# Nanobody variants against stage III sporulation protein D

The target is stage III sporulation protein D: MHDYIKERTIRIGKYVVETRKTVRVIAKEFGVSKSTVHKDLSERLPEINPELANQVKEVLEYHKSIRHLRGGEATRKKYKFEPENETGNHNQPKPVG

The starting nanobody, numbered sequentially rather than by an antibody scheme: DVQLVESGGGLVQPGGSLRLSCAASGFTFSTSRMGWFRQAPGKEREFIGAIYGRVGFIYYAISERGRFTISRDNSKNTLYLQMNSLRPEDTAVYYCAAASRPIHDFSPESSFDYWGQGTLVTVSS

Predicted structure:
Amino acid sequence: MHDYIKERTIRIGKYVVETRKTVRVIAKEFGVSKSTVHKDLSERLPEINPELANQVKEVLEYHKSIRHLRGGEATRKKYKFEPENETGNHNQPKPVG
Amino acid sequence: DVQLVESGGGLVQPGGSLRLSCAASGFTFSTSRMGWFRQAPGKEREFIGAIYGRVGFIYYAISERGRFTISRDNSKNTLYLQMNSLRPEDTAVYYCAAASRPIHDFSPESSFDYWGQGTLVTVSS
């Protein structure tokens, strides 16, 4: 059990650094839950390989920093149709073109 | 419907090699968790190893120490077990197993939902 968890944690950590994919995508590709991936990367990896953990942390912090730019927590609705909200750049695309 | 059909078992001399195949159908092969188990007469079923998810992460139980290799061919929907340096103690029925659910826990061998009928491997001096 410890051996399996250690191997999985290292493999996931290396994959994050190589691909810079999000936790959601990583979880799907490895066939594990998102909470498992998070625990592996945030809690277990620092004990196993601190250098790799620091590299992973950089990737995770990047994803966190841009999440609000992607509307990850936006409470929005669309015009009578779609995405408005932050209309600074989001030109008025014809939602149905 | 899910089907798993093992093949490749038989009689082999100690020190020999054998490759088992597991032909799979009825589910998305390339993203599923699949593994190998064996059961010797009078013993509990033993986990050998599994391959996990699209990335193909492979974990082996430590019981055989690198004599067995798991691989798969997604174009043929087939899982393989290459067994080398076989010993009489490897005599068992070998089972292929599959699951489509993510591993939620710390048990690499749990929650396999589908099983083949098995293929007999006999290693006799």

All structures and binding outcomes here are predictions, not measurements.

## 1. Isoleucine in place of Gly53

The binder's Gly53, in CDR2, grazes target Glu29, Phe30 and Gly31. With isoleucine there, predicted affinity decreases. The variant has no reliable pose, but a bulky side chain may not fit so close to the target.

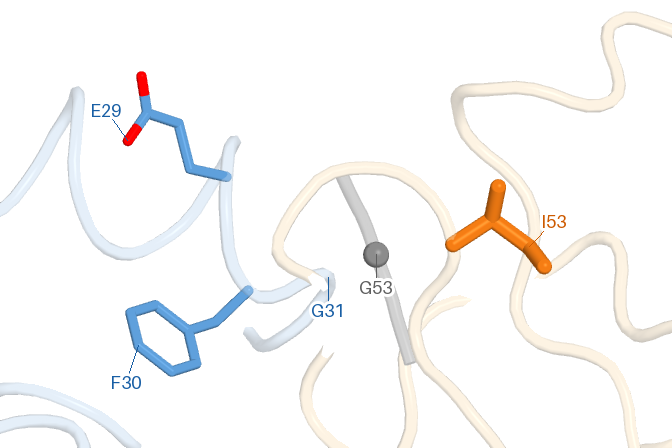
Isoleucine (orange) in place of Gly53 (gray), overlaid on the earlier pose beside target Glu29, Phe30 and Gly31 (blue). Dashes in these pictures mark polar contacts in a single prediction; some don't hold up in repeat predictions, and the text doesn't count them.

## 2. Serine in place of Phe57

Phe57 of CDR2 nestles among target Tyr4, Glu7, Arg8, Arg11 and Phe30. The serine mutation is predicted to be affinity-lowering. No dependable pose emerges; presumably a small hydroxyl group cannot replace a ring against aromatic neighbors and the carbon stems of charged side chains.

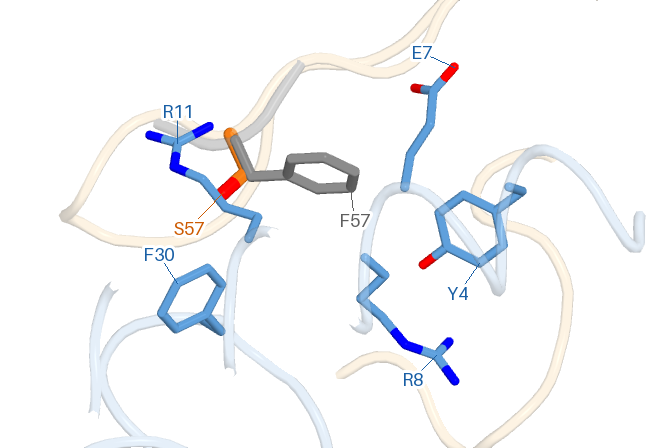
Serine in place of Phe57, overlaid on the earlier pose with target Tyr4, Glu7, Arg8, Arg11 and Phe30.

## 3. Asparagine in place of Tyr59

Tyr59, also in CDR2, lies against target Asp3, Tyr4 and Glu7. With asparagine, modelled engagement of the target wanes. The new contacts are uncertain, but asparagine is probably too short to cover this stretch of helix.

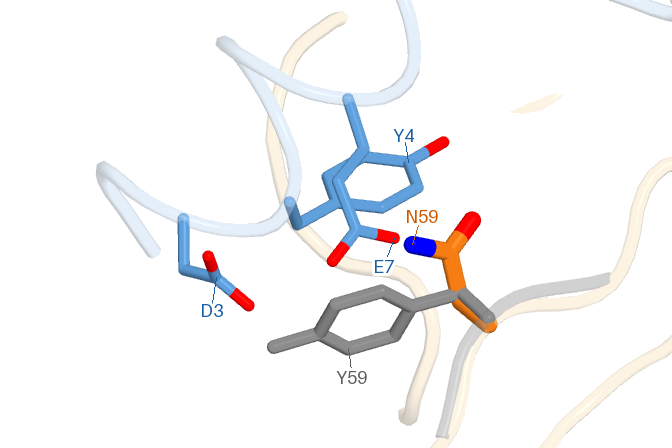
Asparagine in place of Tyr59, overlaid on the earlier pose with target Asp3, Tyr4 and Glu7.

## 4. Valine in place of both Phe57 and Phe106

This trial replaces the binder's Phe57, which sits between the target's first helix and Phe30, and CDR3's Phe106, which skims target Tyr4. Binding drops, per the model, and no convincing pose remains. Losing the ring at 57 would fit trial 2, though the mutations cannot be separated here.

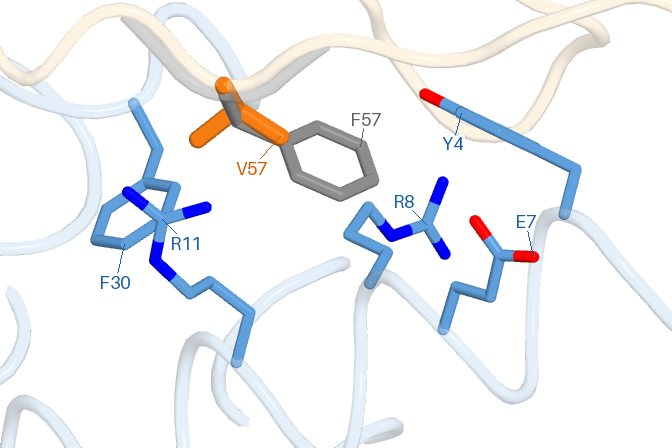
Valine in place of Phe57, overlaid on the earlier pose with target Tyr4, Glu7, Arg8, Arg11 and Phe30.

## 5. Tyrosine in place of Gly53

Here a large ring replaces the binder glycine beside target Glu29, Phe30 and Gly31. The predicted effect on binding: probable impairment. The variant cannot be placed with confidence, and crowding is again a plausible cause.

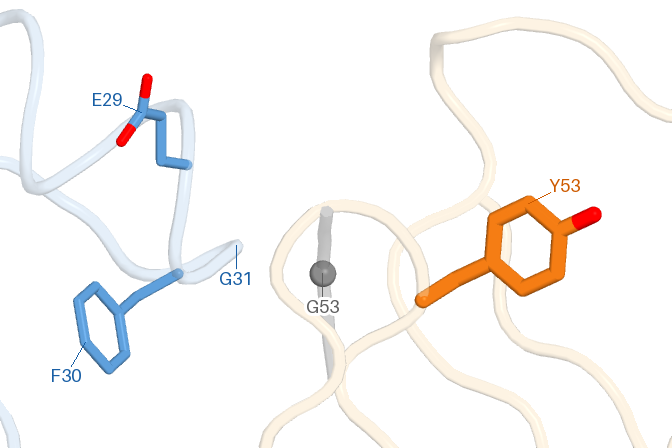
Tyrosine in place of Gly53, overlaid on the earlier pose with target Glu29, Phe30 and Gly31.

## 6. Phenylalanine in place of Tyr52, isoleucine in place of Pro108

Tyr52 of CDR2 and Pro108 of CDR3 both rest against target Tyr4. This variant is a weaker predicted binder than the best design so far, still the starting one. Its pose is unresolved. Losing either the hydroxyl or proline's rigidity could disturb the fit around that target ring.

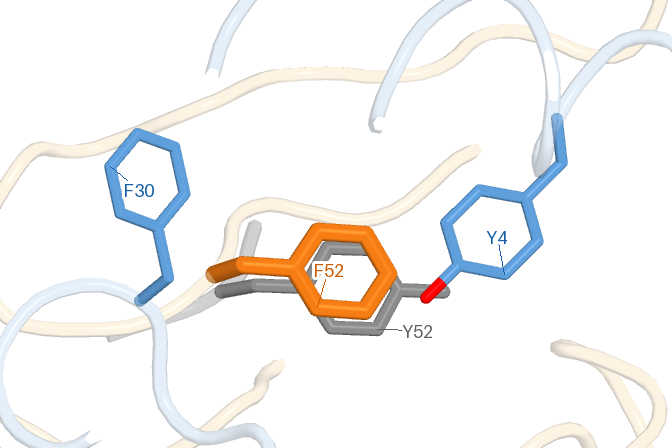
Phenylalanine in place of Tyr52, with target Tyr4 and Phe30.

## 7. Threonine in place of His104

His104 of CDR3 lightly brushes target Ser33, Ser35 and Thr36. With threonine there, predicted affinity holds. The binder shifts, its Ile103 meets target Tyr4, and the threonine finds no lasting partner. The histidine seems to contribute little, and the mutation is not kept.

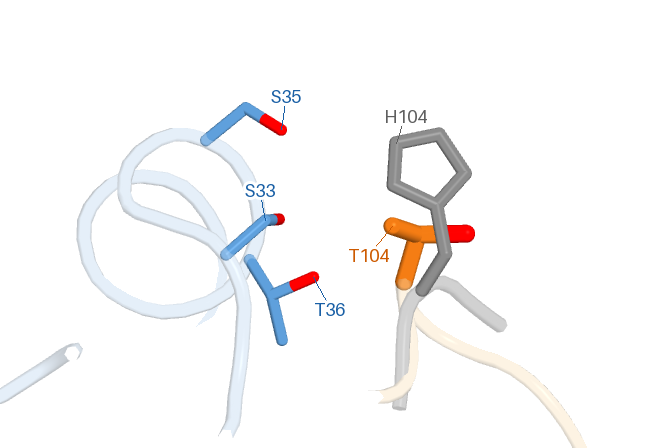
Threonine in place of His104, with target Ser33, Ser35 and Thr36.

## 8. Glycine in place of Ile103

Ile103 of CDR3 forms a backbone-to-backbone hydrogen bond with target Gly31. The glycine mutation is predicted to be affinity-enhancing and is carried forward. That bond survives, the pose adjusts, and binder Asp105 gains a backbone hydrogen bond to target Arg8. A main-chain contact needs no side chain, and glycine's flexibility may help the loop settle.

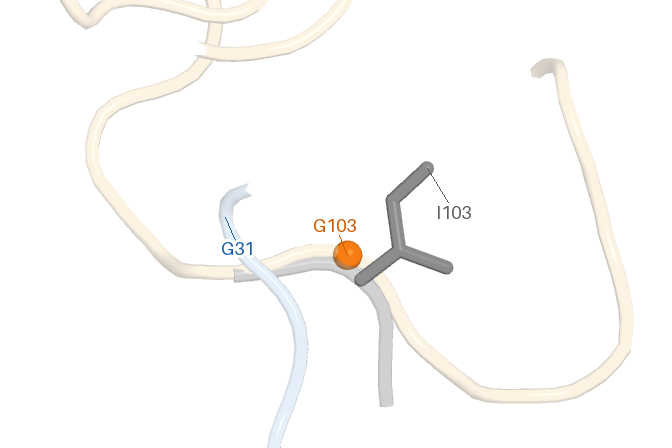
Glycine in place of Ile103 beside target Gly31, with the old binder overlaid on the new pose.

## 9. Glutamate in place of Gly53

The binder's Gly53 now just reaches target Glu29 and Phe30. With glutamate, computed engagement weakens relative to the best design so far.

The glutamate makes no stable contact, and the binder moves. New contacts appear, including a hydrogen bond from its Tyr52 to target Tyr4, but its Arg54 and Val55 lose their backbone bonds to target Glu29. The side chain probably pushes CDR2 out of register, perhaps aided by repulsion between the glutamates.

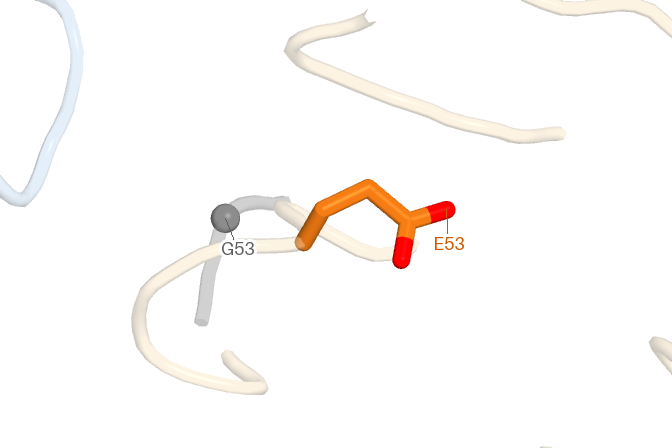
Glutamate in place of Gly53, with the old binder overlaid on the new pose.

## 10. Glutamine in place of Phe57

The binder's Phe57 still contacts target Tyr4, Glu7, Arg8, Arg11 and Phe30. With glutamine, binding drops sharply, per the model. There is no trustworthy pose to inspect. Glutamine reaches farther than serine, so length alone seems a poor substitute for a broad, nonpolar face.

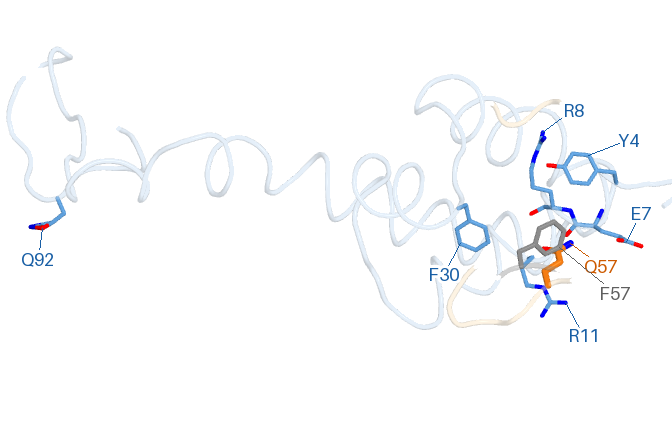
Glutamine in place of Phe57, with target residues including Tyr4, Glu7, Arg8, Arg11 and Phe30.

## 11. Tryptophan in place of Tyr52

The binder's Tyr52 leans on target Tyr4. Tryptophan's predicted effect: a probable wash, so it is not kept.

The larger ring preserves that packing and hydrogen-bonds to the backbone of target Phe30. Binder Asp105 gains hydrogen bonds to target Ser33 and Thr36 but loses a salt bridge to target Arg8, while binder Gly103 releases target Gly31. The gains and losses may simply cancel.

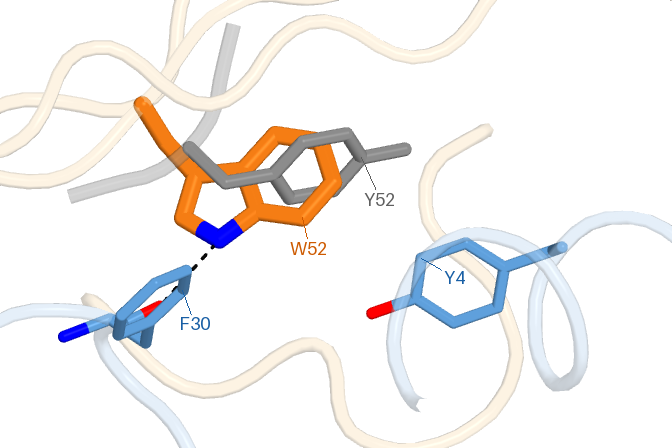
Tryptophan in place of Tyr52, with target Tyr4 and Phe30.

## 12. Aspartate in place of His104, leucine in place of Phe106

Both CDR3 residues make only glancing contact, His104 with target Tyr4 and Arg8, and Phe106 with target Tyr4 and Ile5. The variant is a stronger predicted binder than the best design so far, and both mutations are carried forward.

Leu106 fits against target Ile5, while Asp104 has no consistent partner. Binder Asp105 loses its salt bridge to target Arg8 but escapes the like charge of target Asp40. Better aliphatic packing or less repulsion could explain the gain, and neither mutation can be credited alone.

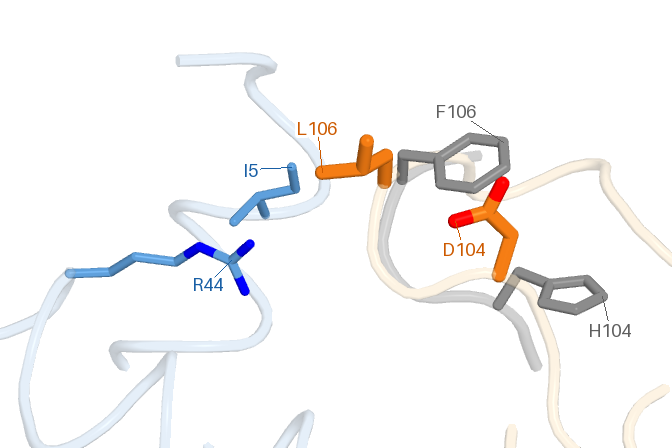
Leucine in place of Phe106 and aspartate in place of His104, with target Ile5 and Arg44.

## 13. Asparagine in place of Arg33

The binder's Arg33, in CDR1, has no regular contact with the target. As a result of the mutation, predicted affinity increases greatly, and asparagine is carried forward.

The pose shifts, and Asn33 hydrogen-bonds to the backbone of target Gly31. A short, neutral amide likely suits this exposed main chain better than a long, charged arginine. Removing the arginine's bulk or charge may also help.

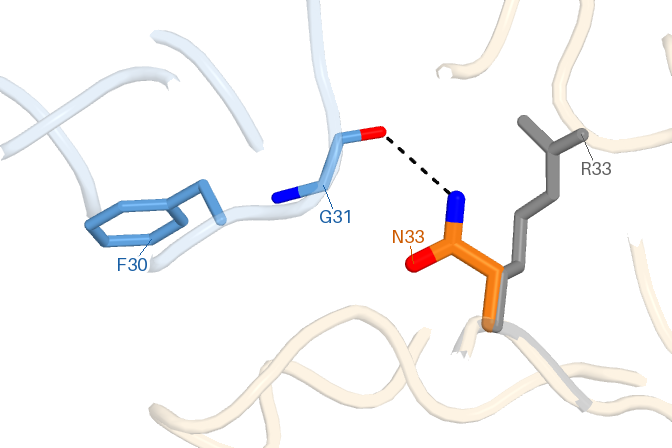
Asparagine in place of Arg33 near target Phe30 and Gly31, with the old binder overlaid on the new pose.

## 14. Proline in place of Phe57

The binder's Phe57 links target Tyr4, Glu7, Arg8 and Arg11 with target Phe30. Proline is predicted to be strongly affinity-lowering.

It keeps the first-helix contacts but misses Phe30, and binder Tyr59 comes away from target Asp3 and Glu7. As with the other replacements here, the missing aromatic ring is the likely problem. Proline may also distort the backbone.

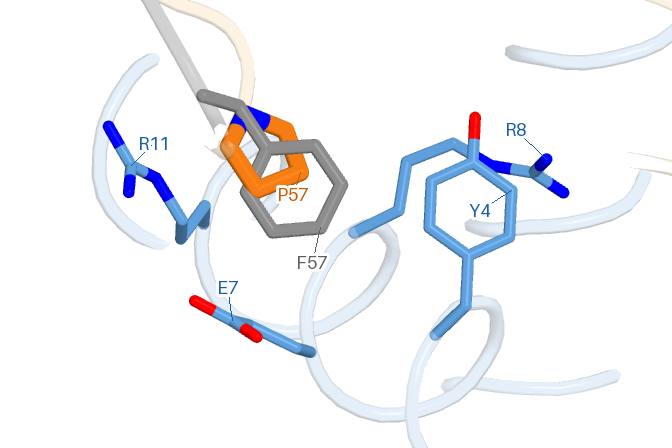
Proline in place of Phe57 near target Tyr4, Glu7, Arg8 and Arg11, with the old binder overlaid on the new pose.

## 15. Alanine in place of Gly53

This mutation adds a methyl group where the binder's Gly53 skirts target Glu29, Phe30 and Gly31. Modelled engagement falls steeply.

The alanine holds no contact, and the binder repositions. Its Asn33 switches from target Gly31 to Phe30, and its Arg54 loses the backbone bond to target Glu29. New contacts with target Tyr4 do not compensate. Since every replacement tried loses, the site probably needs glycine's tiny size or unusual backbone angles.

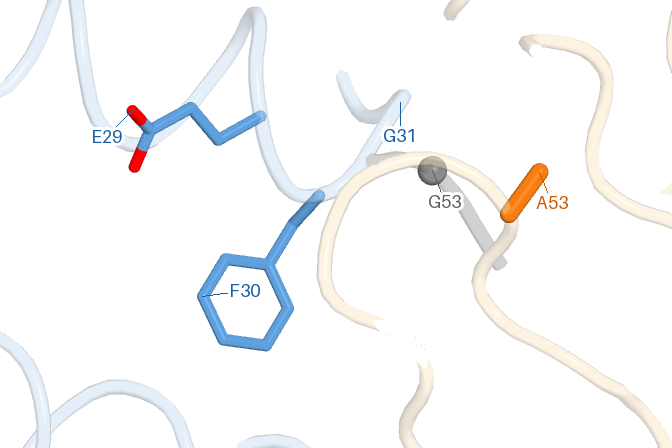
Alanine in place of Gly53, with target Glu29, Phe30 and Gly31.

## 16. Glutamate in place of Gly56

Gly56 of CDR2 has no persistent target partner. With glutamate, binding holds steady, per the model, and the mutation is not kept. The pose moves, and the new side chain only grazes target Arg11. This glycine seems to have spare room, but the opposite charges form no salt bridge.

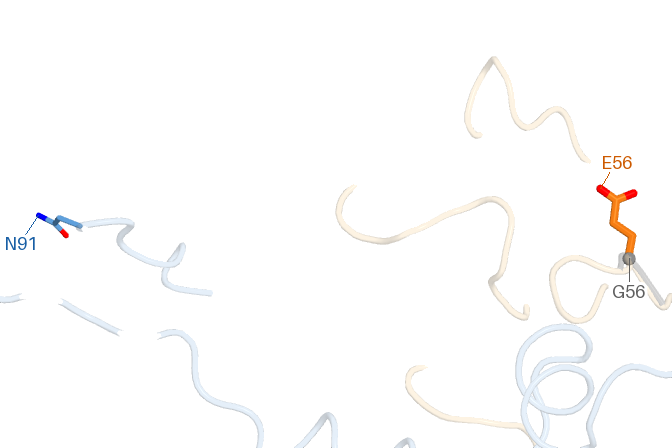
Glutamate in place of Gly56, with target Asn91.

## 17. Isoleucine in place of Tyr59

The binder's Tyr59 covers target Asp3, Tyr4 and Glu7. Isoleucine's predicted effect on binding: a large impairment.

In a shifted pose, it touches target Tyr4, Glu7 and Arg8. Binder Gly103 gains a backbone bond to target Ser33, but binder Tyr52 and Phe57 both leave target Tyr4, and binder Asp105 loses its backbone bond to target Arg8. Together with the asparagine result, this suggests that tyrosine's long, flat shape helps seat its neighbors.

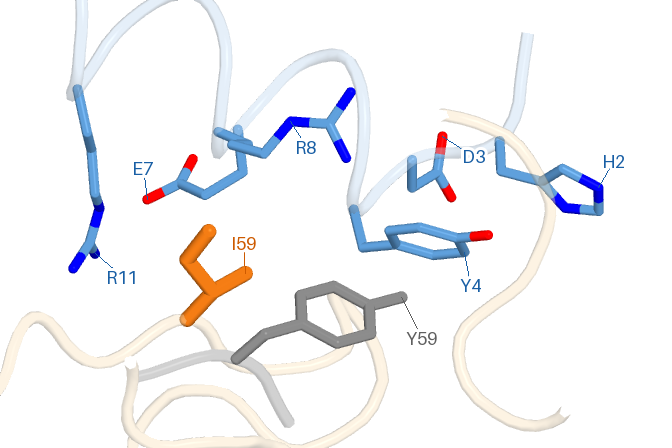
Isoleucine in place of Tyr59, with target His2, Asp3, Tyr4, Glu7, Arg8 and Arg11.

## What this target wants from a binder

The best design overall comes from trial 13 and is predicted to bind far better than the start. It has asparagine in place of Arg33, glycine in place of Ile103, aspartate in place of His104 and leucine in place of Phe106.

Its sequence: DVQLVESGGGLVQPGGSLRLSCAASGFTFSTSNMGWFRQAPGKEREFIGAIYGRVGFIYYAISERGRFTISRDNSKNTLYLQMNSLRPEDTAVYYCAAASRPGDDLSPESSFDYWGQGTLVTVSS

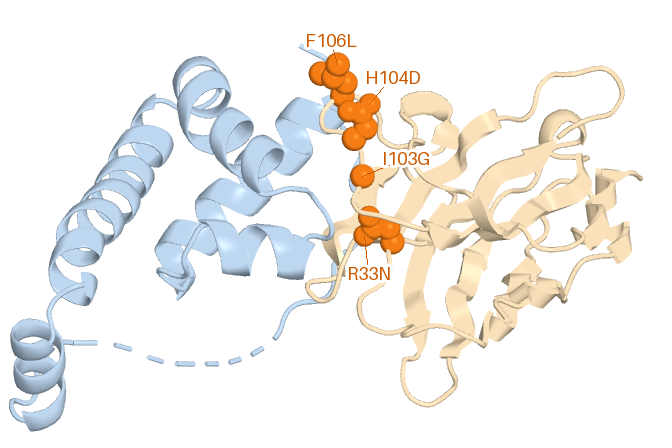
The final complex, with the target pale blue, the binder pale orange and side chains that differ from the start as orange spheres.

The predictions favor aromatic side chains against the target's first helix. Binder Phe57 spans that helix and target Phe30, Tyr59 covers the helix's start, and both join binder Tyr52 and Pro108 around target Tyr4. Tryptophan is tolerated at 52. Leucine at 106, against target Ile5, is favored when paired with aspartate at 104.

Around target Glu29 to Val32, they favor close backbone contact. Binder Arg54 and Val55 bond to the main chain of target Glu29, binder Asn33 and Gly103 bond to target Gly31, and binder Pro102 rests on target Val32. The preferred residues here are a short amide at 33 and glycine at 53 and 103.

Complementary charges complete the modelled interface, though no trial mutates them. Binder Arg54 pairs with target Glu29, framework Arg65 with target Asp3 and Glu7, and binder Asp105 with target Lys39 and Arg44.

The predictions argue against adding a side chain at binder position 53, giving up the ring at 57 or 59, restoring arginine at 33, or combining phenylalanine at 52 with isoleucine at 108.